The starting design is a nanobody that sits against the ribonuclease VapC from Nostocales, with all three CDR loops and a little framework covering a patch of helices and the loop between two of them.

Target: MRYLLDTNACIVYLNRPMSGVRRRLESLSPSDIAVCSVVKAELFYGAMRSHNPTRTLALQEAFLNNFVSLPFDDQAARIFGTIRAELGTLGTPIGPYDLQIAAIKSGE

Starting nanobody: QVQLVESGGGLVQAGGSLRLSCAASGSDIEDLISGWYRQAPGKQRELVAAINAYGRTEYADSVKGRFTLSRDNAKNTVYLQMNSLKPEDTAVYYCNVNSPGSYWGQGTQVTVSS

Backbone model:
Amino acid sequence: MRYLLDTNACIVYLNRPMSGVRRRLESLSPSDIAVCSVVKAELFYGAMRSHNPTRTLALQEAFLNNFVSLPFDDQAARIFGTIRAELGTLGTPIGPYDLQIAAIKSGE
Amino acid sequence: QVQLVESGGGLVQAGGSLRLSCAASGSDIEDLISGWYRQAPGKQRELVAAINAYGRTEYADSVKGRFTLSRDNAKNTVYLQMNSLKPEDTAVYYCNVNSPGSYWGQGTQVTVSS
Repeated sequence: MRYLLDTNACIVYLNRPMSGVRRRLESLSPSDIAVCSVVKAELFYGAMRSHNPTRTLALQEAFLNNFVSLPFDDQAARIFGTIRAELGTLGTPIGPYDLQIAAIKSGE
Repeated sequence: QVQLVESGGGLVQAGGSLRLSCAASGSDIEDLISGWYRQAPGKQRELVAAINAYGRTEYADSVKGRFTLSRDNAKNTVYLQMNSLKPEDTAVYYCNVNSPGSYWGQGTQVTVSS
């Protein structure tokens, strides 16, 4: 089963050397772990706002490059449209980034 | 690929001190999470102390105030200063590097006698 890292899990791993995320990752092969492009975009934005963007980005990339990278592709875009329409009908919208992540996950 | 060599273990009387060393090669530990696990006979391996690439250190509750983790980036080495040692600290201590895959040393025995 493939584990999809969300943005918070990446932040916790990078910032907290003793975390539940670290213990979980130690028990898994990197090939069983995936990260989607939307999560990377959130992390890279945070790096560019940091005190030292160059170092922060380098550390983020060294971490992220160990995992399967999942794009927001045409399959995800179609699923996104379906979910957004359903949530709109129910009156239960979610943020666009969270919806894009959900669409990528659903196609996996 | 990262290689780790531990040293500094041994036999010590309760209340005493030891300093463990872990010399790394093959990667810069400055850029990685590194630290120490320990495993006592019949128990699960537990994370004792760790330092991340930003220099933040954290400790298991059982060792806070007694153990100090430090890193010498020029020597590519991480240290564990163990003070006020207790018999329950008796274990094999393993250096670990996470990138996020784990690399382990062979372990060094620490035995604390009463």

Numbering runs sequentially along each chain, without an antibody scheme. In CDR1, the binder's Asp31 forms a salt bridge with target Arg55. CDR2 lies along the target's Arg16, Pro17 and Met18, while CDR3 sets Pro100 against target Tyr13, Phe63, Asn66 and Phe67. All structures and outcomes here come from computation and interface scoring, not from experiment. Each variant is compared with the parent sequence, meaning the best design so far.

The first variant is R56Q/P100I. Binder Arg56 lies against target Pro17 and the like-charged Arg16, and Pro100 occupies the aromatic patch. The variant scores far below the parent sequence and cannot be placed reliably. Losing proline's compact, rigid ring may outweigh any relief from charge repulsion.

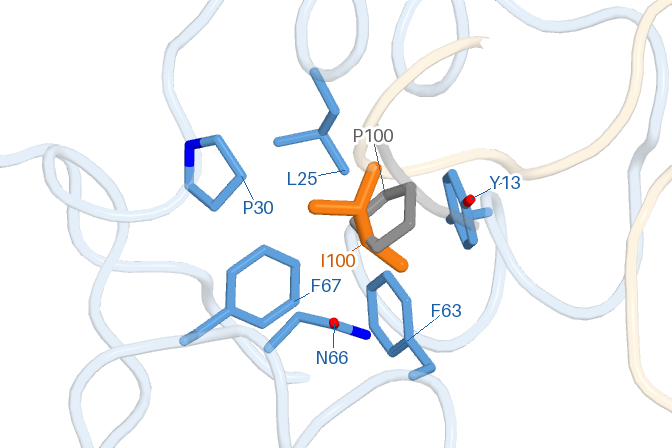
P100I near target Tyr13, Phe63 and Phe67, with the old side chain gray, the new one orange and target residues blue. In every panel, a dashed line is a polar contact in that particular model; the text goes by what most predictions agree on, which may be fewer bonds.

In I33M/A53G, the binder's Ile33 starts against target Tyr13, Pro17 and Arg22, while Ala53 touches target Leu59 and hydrogen-bonds through its backbone to Arg55. This is a better predicted binder and becomes the parent sequence. Met33 keeps the same partners, and Gly53 keeps the bond but leaves Leu59. CDR3 also loses Ser99's bond to target Asn66 and Pro100's contact with target Tyr13, so the contacts do not explain the gain.

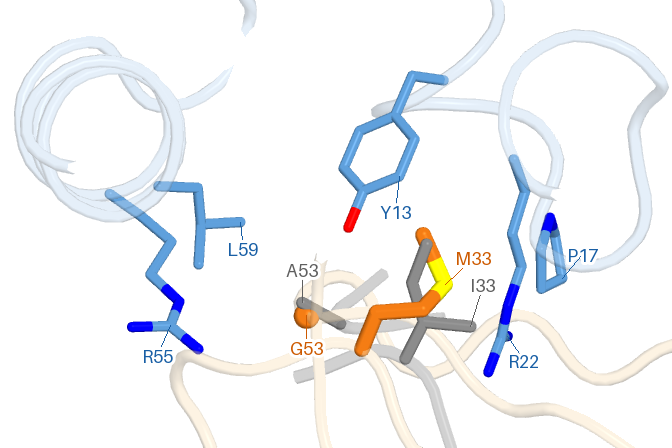
I33M/A53G with target Tyr13, Pro17, Arg22, Arg55 and Leu59.

G35R/G53R/T57I changes that new glycine along with binder Gly35 and Thr57, which graze target Arg22 and Pro17 respectively. It is far inferior by the score, with no dependable pose. Two bulky cations beside the target's arginines probably bring crowding and repulsion.

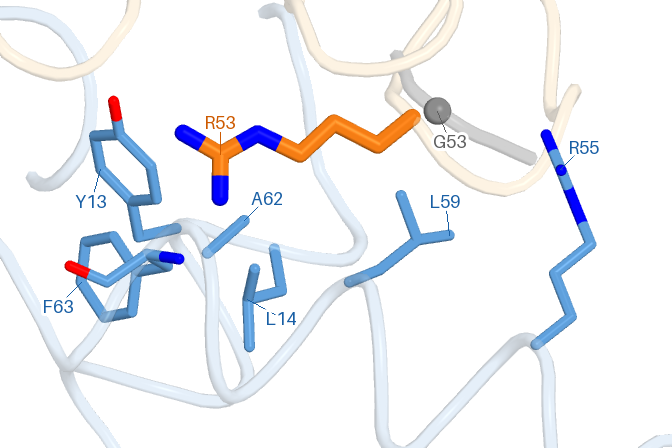
G53R near target Leu14, Arg55 and Leu59.

G53A/E58K/Y59Q restores alanine beside target Arg55 and replaces binder Tyr59, which brushes target Met18. It also changes Glu58, which pairs with target Arg16, rests on Pro17 and Met18, and bonds to the Met18 backbone. The result is a much poorer predicted binder of uncertain placement. Reversing the charge opposite Arg16 is the likeliest cause.

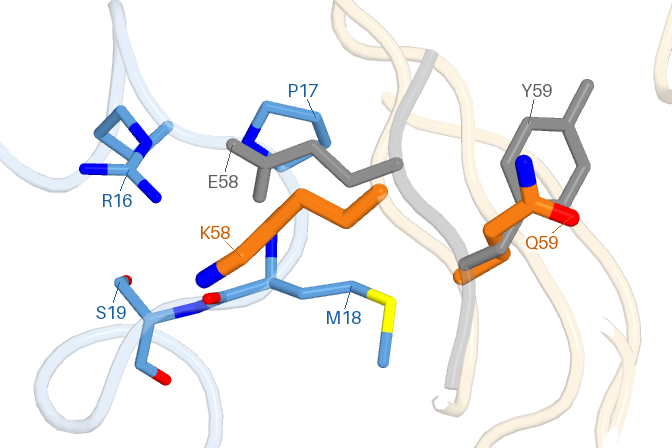
E58K/Y59Q overlaid on the earlier pose, beside target Arg16, Pro17 and Met18.

Next comes A50K/G53R/S99R. Binder Ala50 rests on target Pro17, Gly53 bonds to target Arg55, and Ser99 skims target Tyr13 and Asn66. The variant scores far below the parent sequence, and no convincing complex forms. Long, positive side chains seem ill suited to this arginine-rich surface.

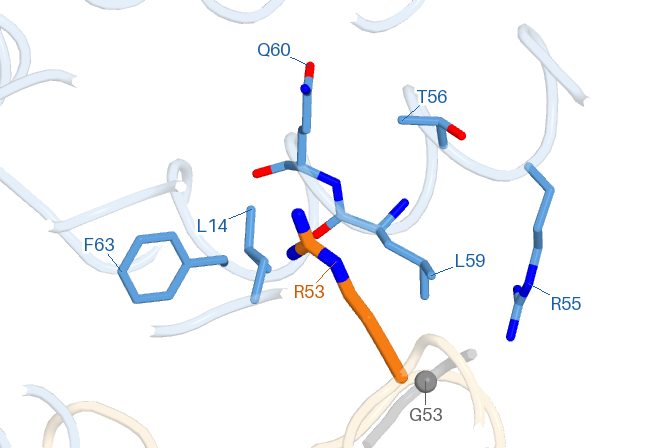
G53R overlaid on the earlier pose, near target Arg55 and Leu59.

S99G alone trims that lightly engaged serine. The score is essentially unchanged, so the parent sequence stays. The Gly99 backbone bonds to target Asn66 while binder Asn98 loses its bond to target Tyr13, apparently an even trade.

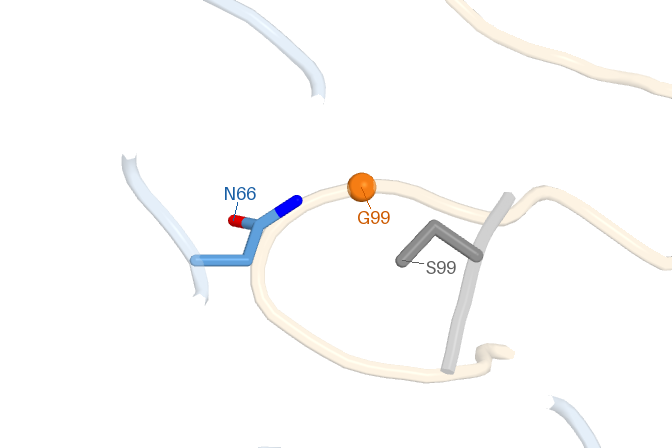
S99G beside target Asn66, with the old binder overlaid on the new pose.

D31S/Y54W/N96L alters the binder's Asp31, paired with target Arg55; Tyr54, which shares target Leu59 with Asp31; and Asn96, hydrogen-bonded to target Arg22. It is a far poorer predicted binder, with no settled position. Removing the polar partners of two arginines could explain this, as could tryptophan's bulk.

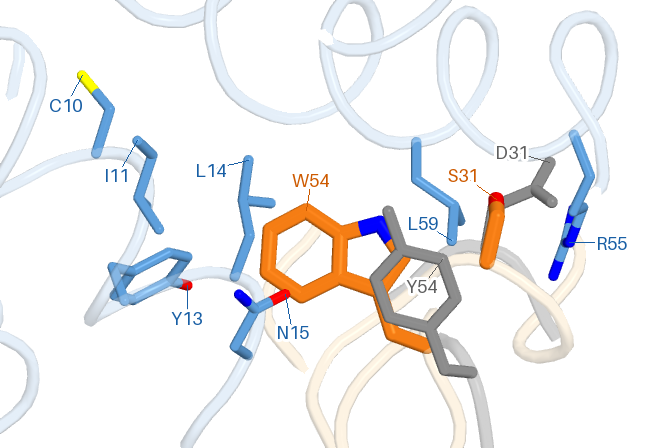
D31S/Y54W overlaid on the earlier pose, near target Leu14, Arg55 and Leu59.

A50V/N96Y/S99K revisits the binder residues facing target Pro17, Arg22 and Asn66, and scores below the parent sequence. Val50 adds target Met18, Tyr96 bonds to target Glu26 instead of Arg22, and the Lys99 backbone reaches Asn66. Among other shifts, binder Leu47 leaves Arg22 and Asn52 loses its bond to the target's Asn15 backbone. The larger residues may gain contacts by displacing more useful ones.

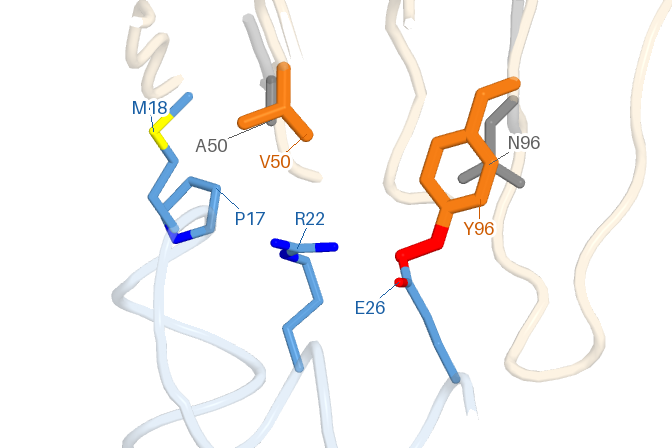
A50V/N96Y with target Pro17, Met18, Arg22 and Glu26.

D31Y/Y54V/R56H replaces the binder's salt bridge partner for target Arg55, its tyrosine on target Leu59 and its arginine beside target Arg16. The variant is inferior by the score. Tyr31 lies against target Arg55, Ala58 and Leu59, Val54 retains Leu59, and His56 keeps only target Pro17. The salt bridge and binder Glu30's backbone bond to Arg55 both disappear, suggesting that packing is a poor substitute for them.

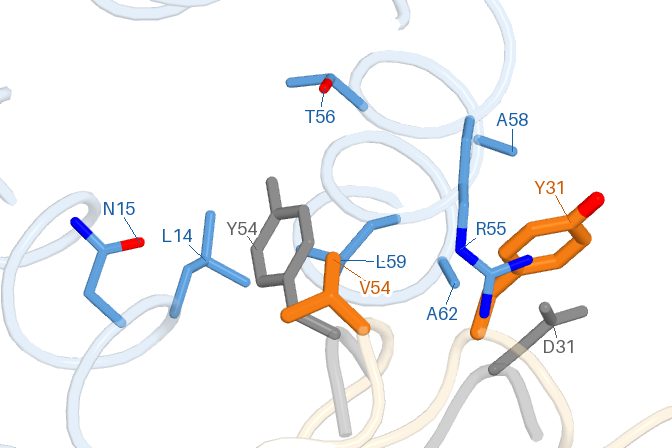
D31Y/Y54V with target Arg55, Ala58 and Leu59.

M33I/N98S/S99G returns isoleucine to the site between target Tyr13, Pro17 and Arg22, shortens binder Asn98, which bonds to Tyr13, and trims Ser99 again. It scores above the parent sequence and replaces it. Ile33 keeps the same neighbors, Ser98 meets target Glu26, and the Gly99 backbone bonds to target Asn66. Smaller residues may help CDR3 settle, though S99G alone was neutral and no single swap can take the credit.

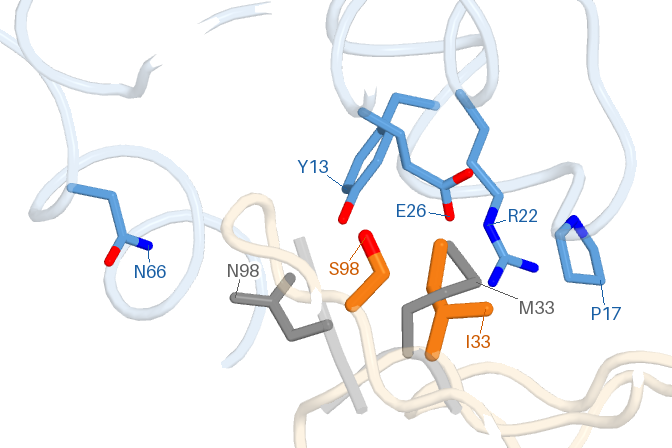
M33I/N98S with target Tyr13, Pro17, Arg22 and Glu26.

D31M/I33F/I51Y changes the aspartate paired with target Arg55, the restored isoleucine, and binder Ile51, which scarcely reaches target Pro17. This much poorer predicted binder has no trustworthy pose. A lost charge pair and crowding by two new rings are both plausible causes.

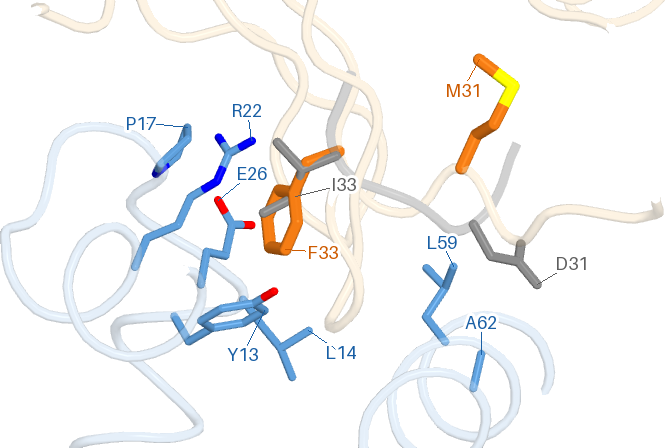
D31M/I33F near target Tyr13, Pro17, Arg22 and Leu59.

G53S/N96Y acts on the binder residues that hydrogen-bond to target Arg55 and Arg22. It falls far below the parent sequence, leaving the placement unresolved. Both variants carrying Tyr96 have lost ground, which hints that asparagine suits Arg22 better, although Ser53 may contribute.

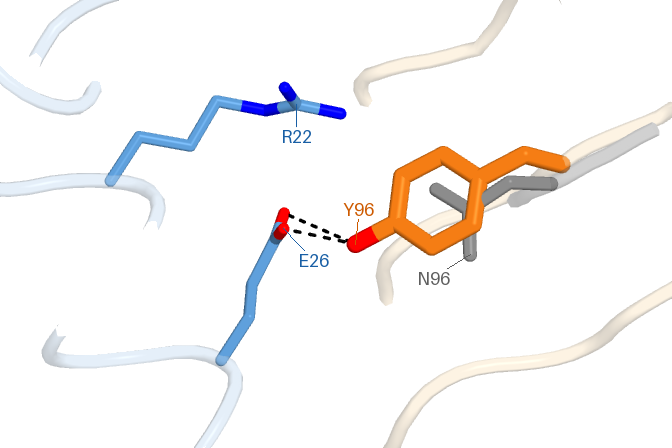
N96Y beside target Arg22 and Glu26.

G101I adds a side chain at a CDR3 position with no steady target contact. The variant is superior by the score and is carried forward. Ile101 rests on target Pro30 and binder Pro100 gains contact with target Phe63, while target Glu26 loses its bond to binder Tyr37 and its packing with Ser98. Extending the hydrophobic contact probably outweighs those losses.

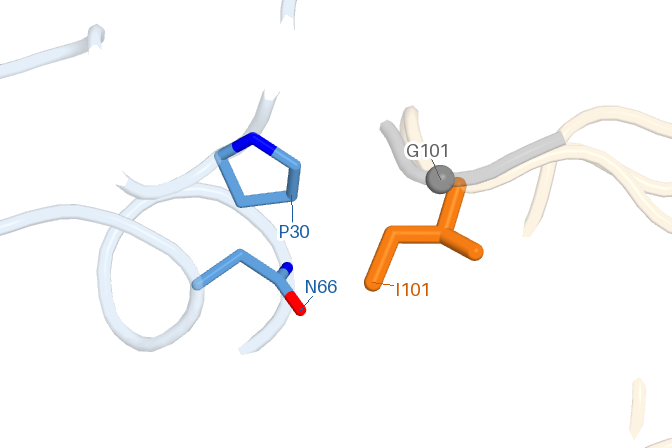
G101I with target Pro30 and Asn66.

P100G removes the neighboring ring from its seat among target Tyr13, Phe63, Asn66 and Phe67, giving a poorer predicted binder. The Gly100 backbone bonds to Tyr13, but the packing is gone, as is a hydrogen bond from binder Ser98 to target Glu26. Proline likely supplies both nonpolar surface and loop shape.

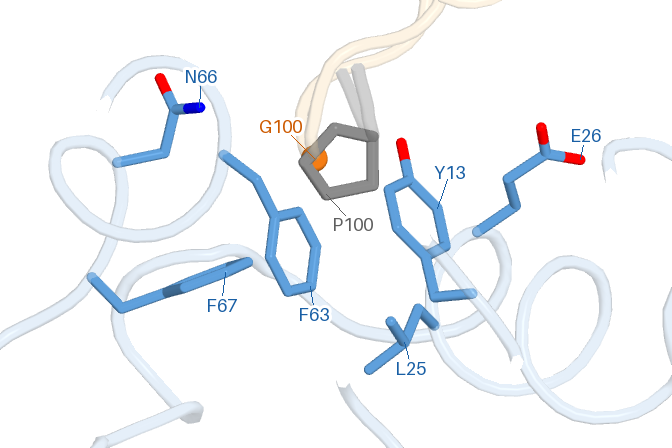
P100G among target Tyr13, Phe63, Asn66 and Phe67.

E58V swaps only the binder glutamate that engages target Arg16, Pro17 and Met18. It scores far below the parent sequence and yields no reliable complex. Valine can form neither the salt bridge nor the side-chain bond to the Met18 backbone, which likely accounts for the drop.

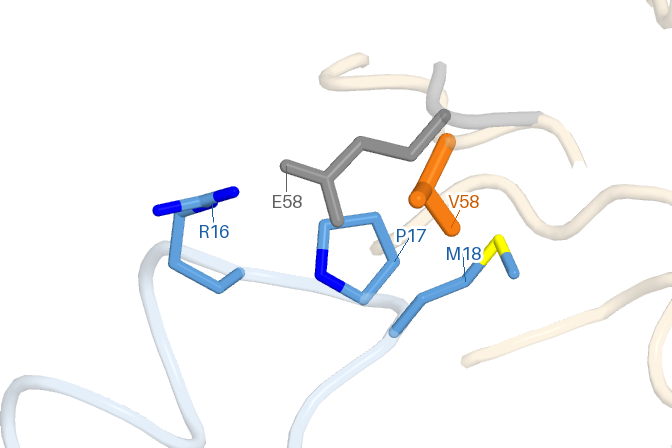
E58V overlaid on the earlier pose, beside target Arg16, Pro17 and Met18.

In S98A/G99S, binder Ser98 starts out bonded to target Glu26, and Gly99 to target Asn66. The pair is inferior by the score. Ser99 preserves the backbone bond, but Ala98 only grazes target Tyr13 and Arg22. The missing hydroxyl may be the cost, even though binder Tyr37 regains its bond to Glu26.

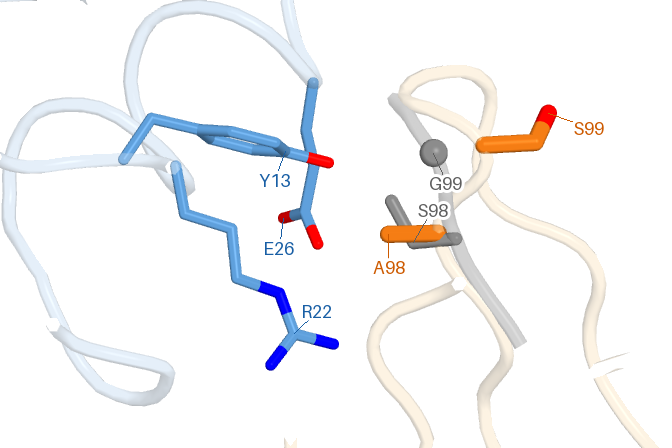
S98A/G99S near target Tyr13, Arg22 and Glu26.

D31A/Y54R/E58D changes the binder acids paired with target Arg55 and Arg16, plus the tyrosine on target Leu59. It is a far poorer predicted binder whose position cannot be pinned down. Removing one acid, shortening another and adding a cation probably spoils the charge match.

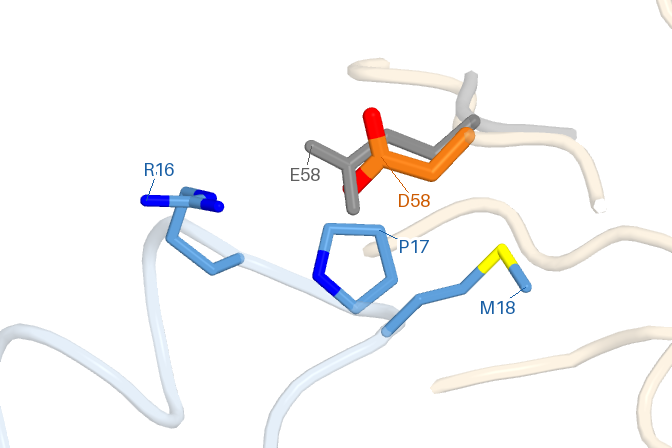
E58D beside target Arg16, Pro17 and Met18.

S98N/G99Q/I101N puts amides at the binder positions touching target Glu26, Asn66 and Pro30. It scores below the parent sequence. Asn98 bonds to target Tyr13 and touches Arg22, Gln99 bonds to the target's Ala62 backbone, and Asn101 stays on Pro30, but binder Pro100 leaves target Phe63. The new polar contacts apparently do not repay the reduced hydrophobic packing.

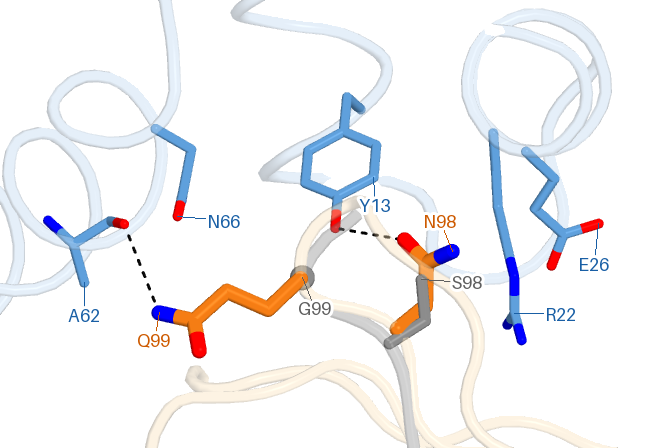
S98N/G99Q with target Tyr13, Arg22, Glu26, Ala62 and Asn66.

S98R/S102R replaces two binder serines near target Glu26, the first bonded to it and the second barely in reach. The variant is far inferior by the score, with no credible pose. Despite the nearby acid, the arginines may be too large, or too close to target Arg22.

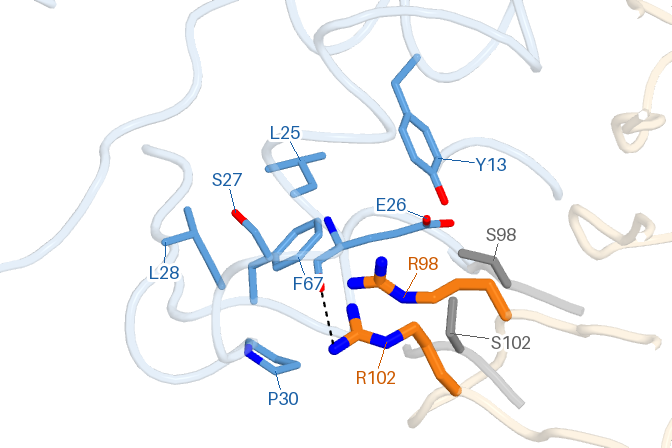
S98R/S102R near target Tyr13, Glu26 and Pro30.

The best design is the one made by G101I. It differs from the start by A53G/N98S/S99G/G101I, scores far above it and has a confidently predicted interface.

Final nanobody: QVQLVESGGGLVQAGGSLRLSCAASGSDIEDLISGWYRQAPGKQRELVAAINGYGRTEYADSVKGRFTLSRDNAKNTVYLQMNSLKPEDTAVYYCNVSGPISYWGQGTQVTVSS

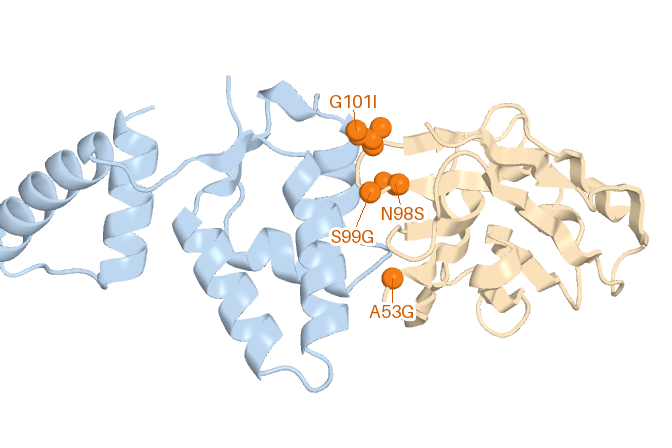
The final complex, with the target pale blue, the binder pale orange and side chains that differ from the start as orange spheres.

The predictions favor a binder that meets this target's arginines with acids and polar groups. The clearest case is Glu58 opposite target Arg16, while combined swaps support Asp31 at target Arg55 and Asn96 at target Arg22. Modest side chains, Ile33 and Ala50, cover target Pro17, and Gly53 reaches Arg55 through its backbone. In CDR3, the favored pattern is small Ser98 and Gly99 bonding to target Glu26 and Asn66, followed by Pro100 on the aromatic patch and hydrophobic Ile101 on target Pro30. The predictions argue against losing the acids or the proline, adding arginine or lysine at the interface, and putting large rings where smaller residues already fit.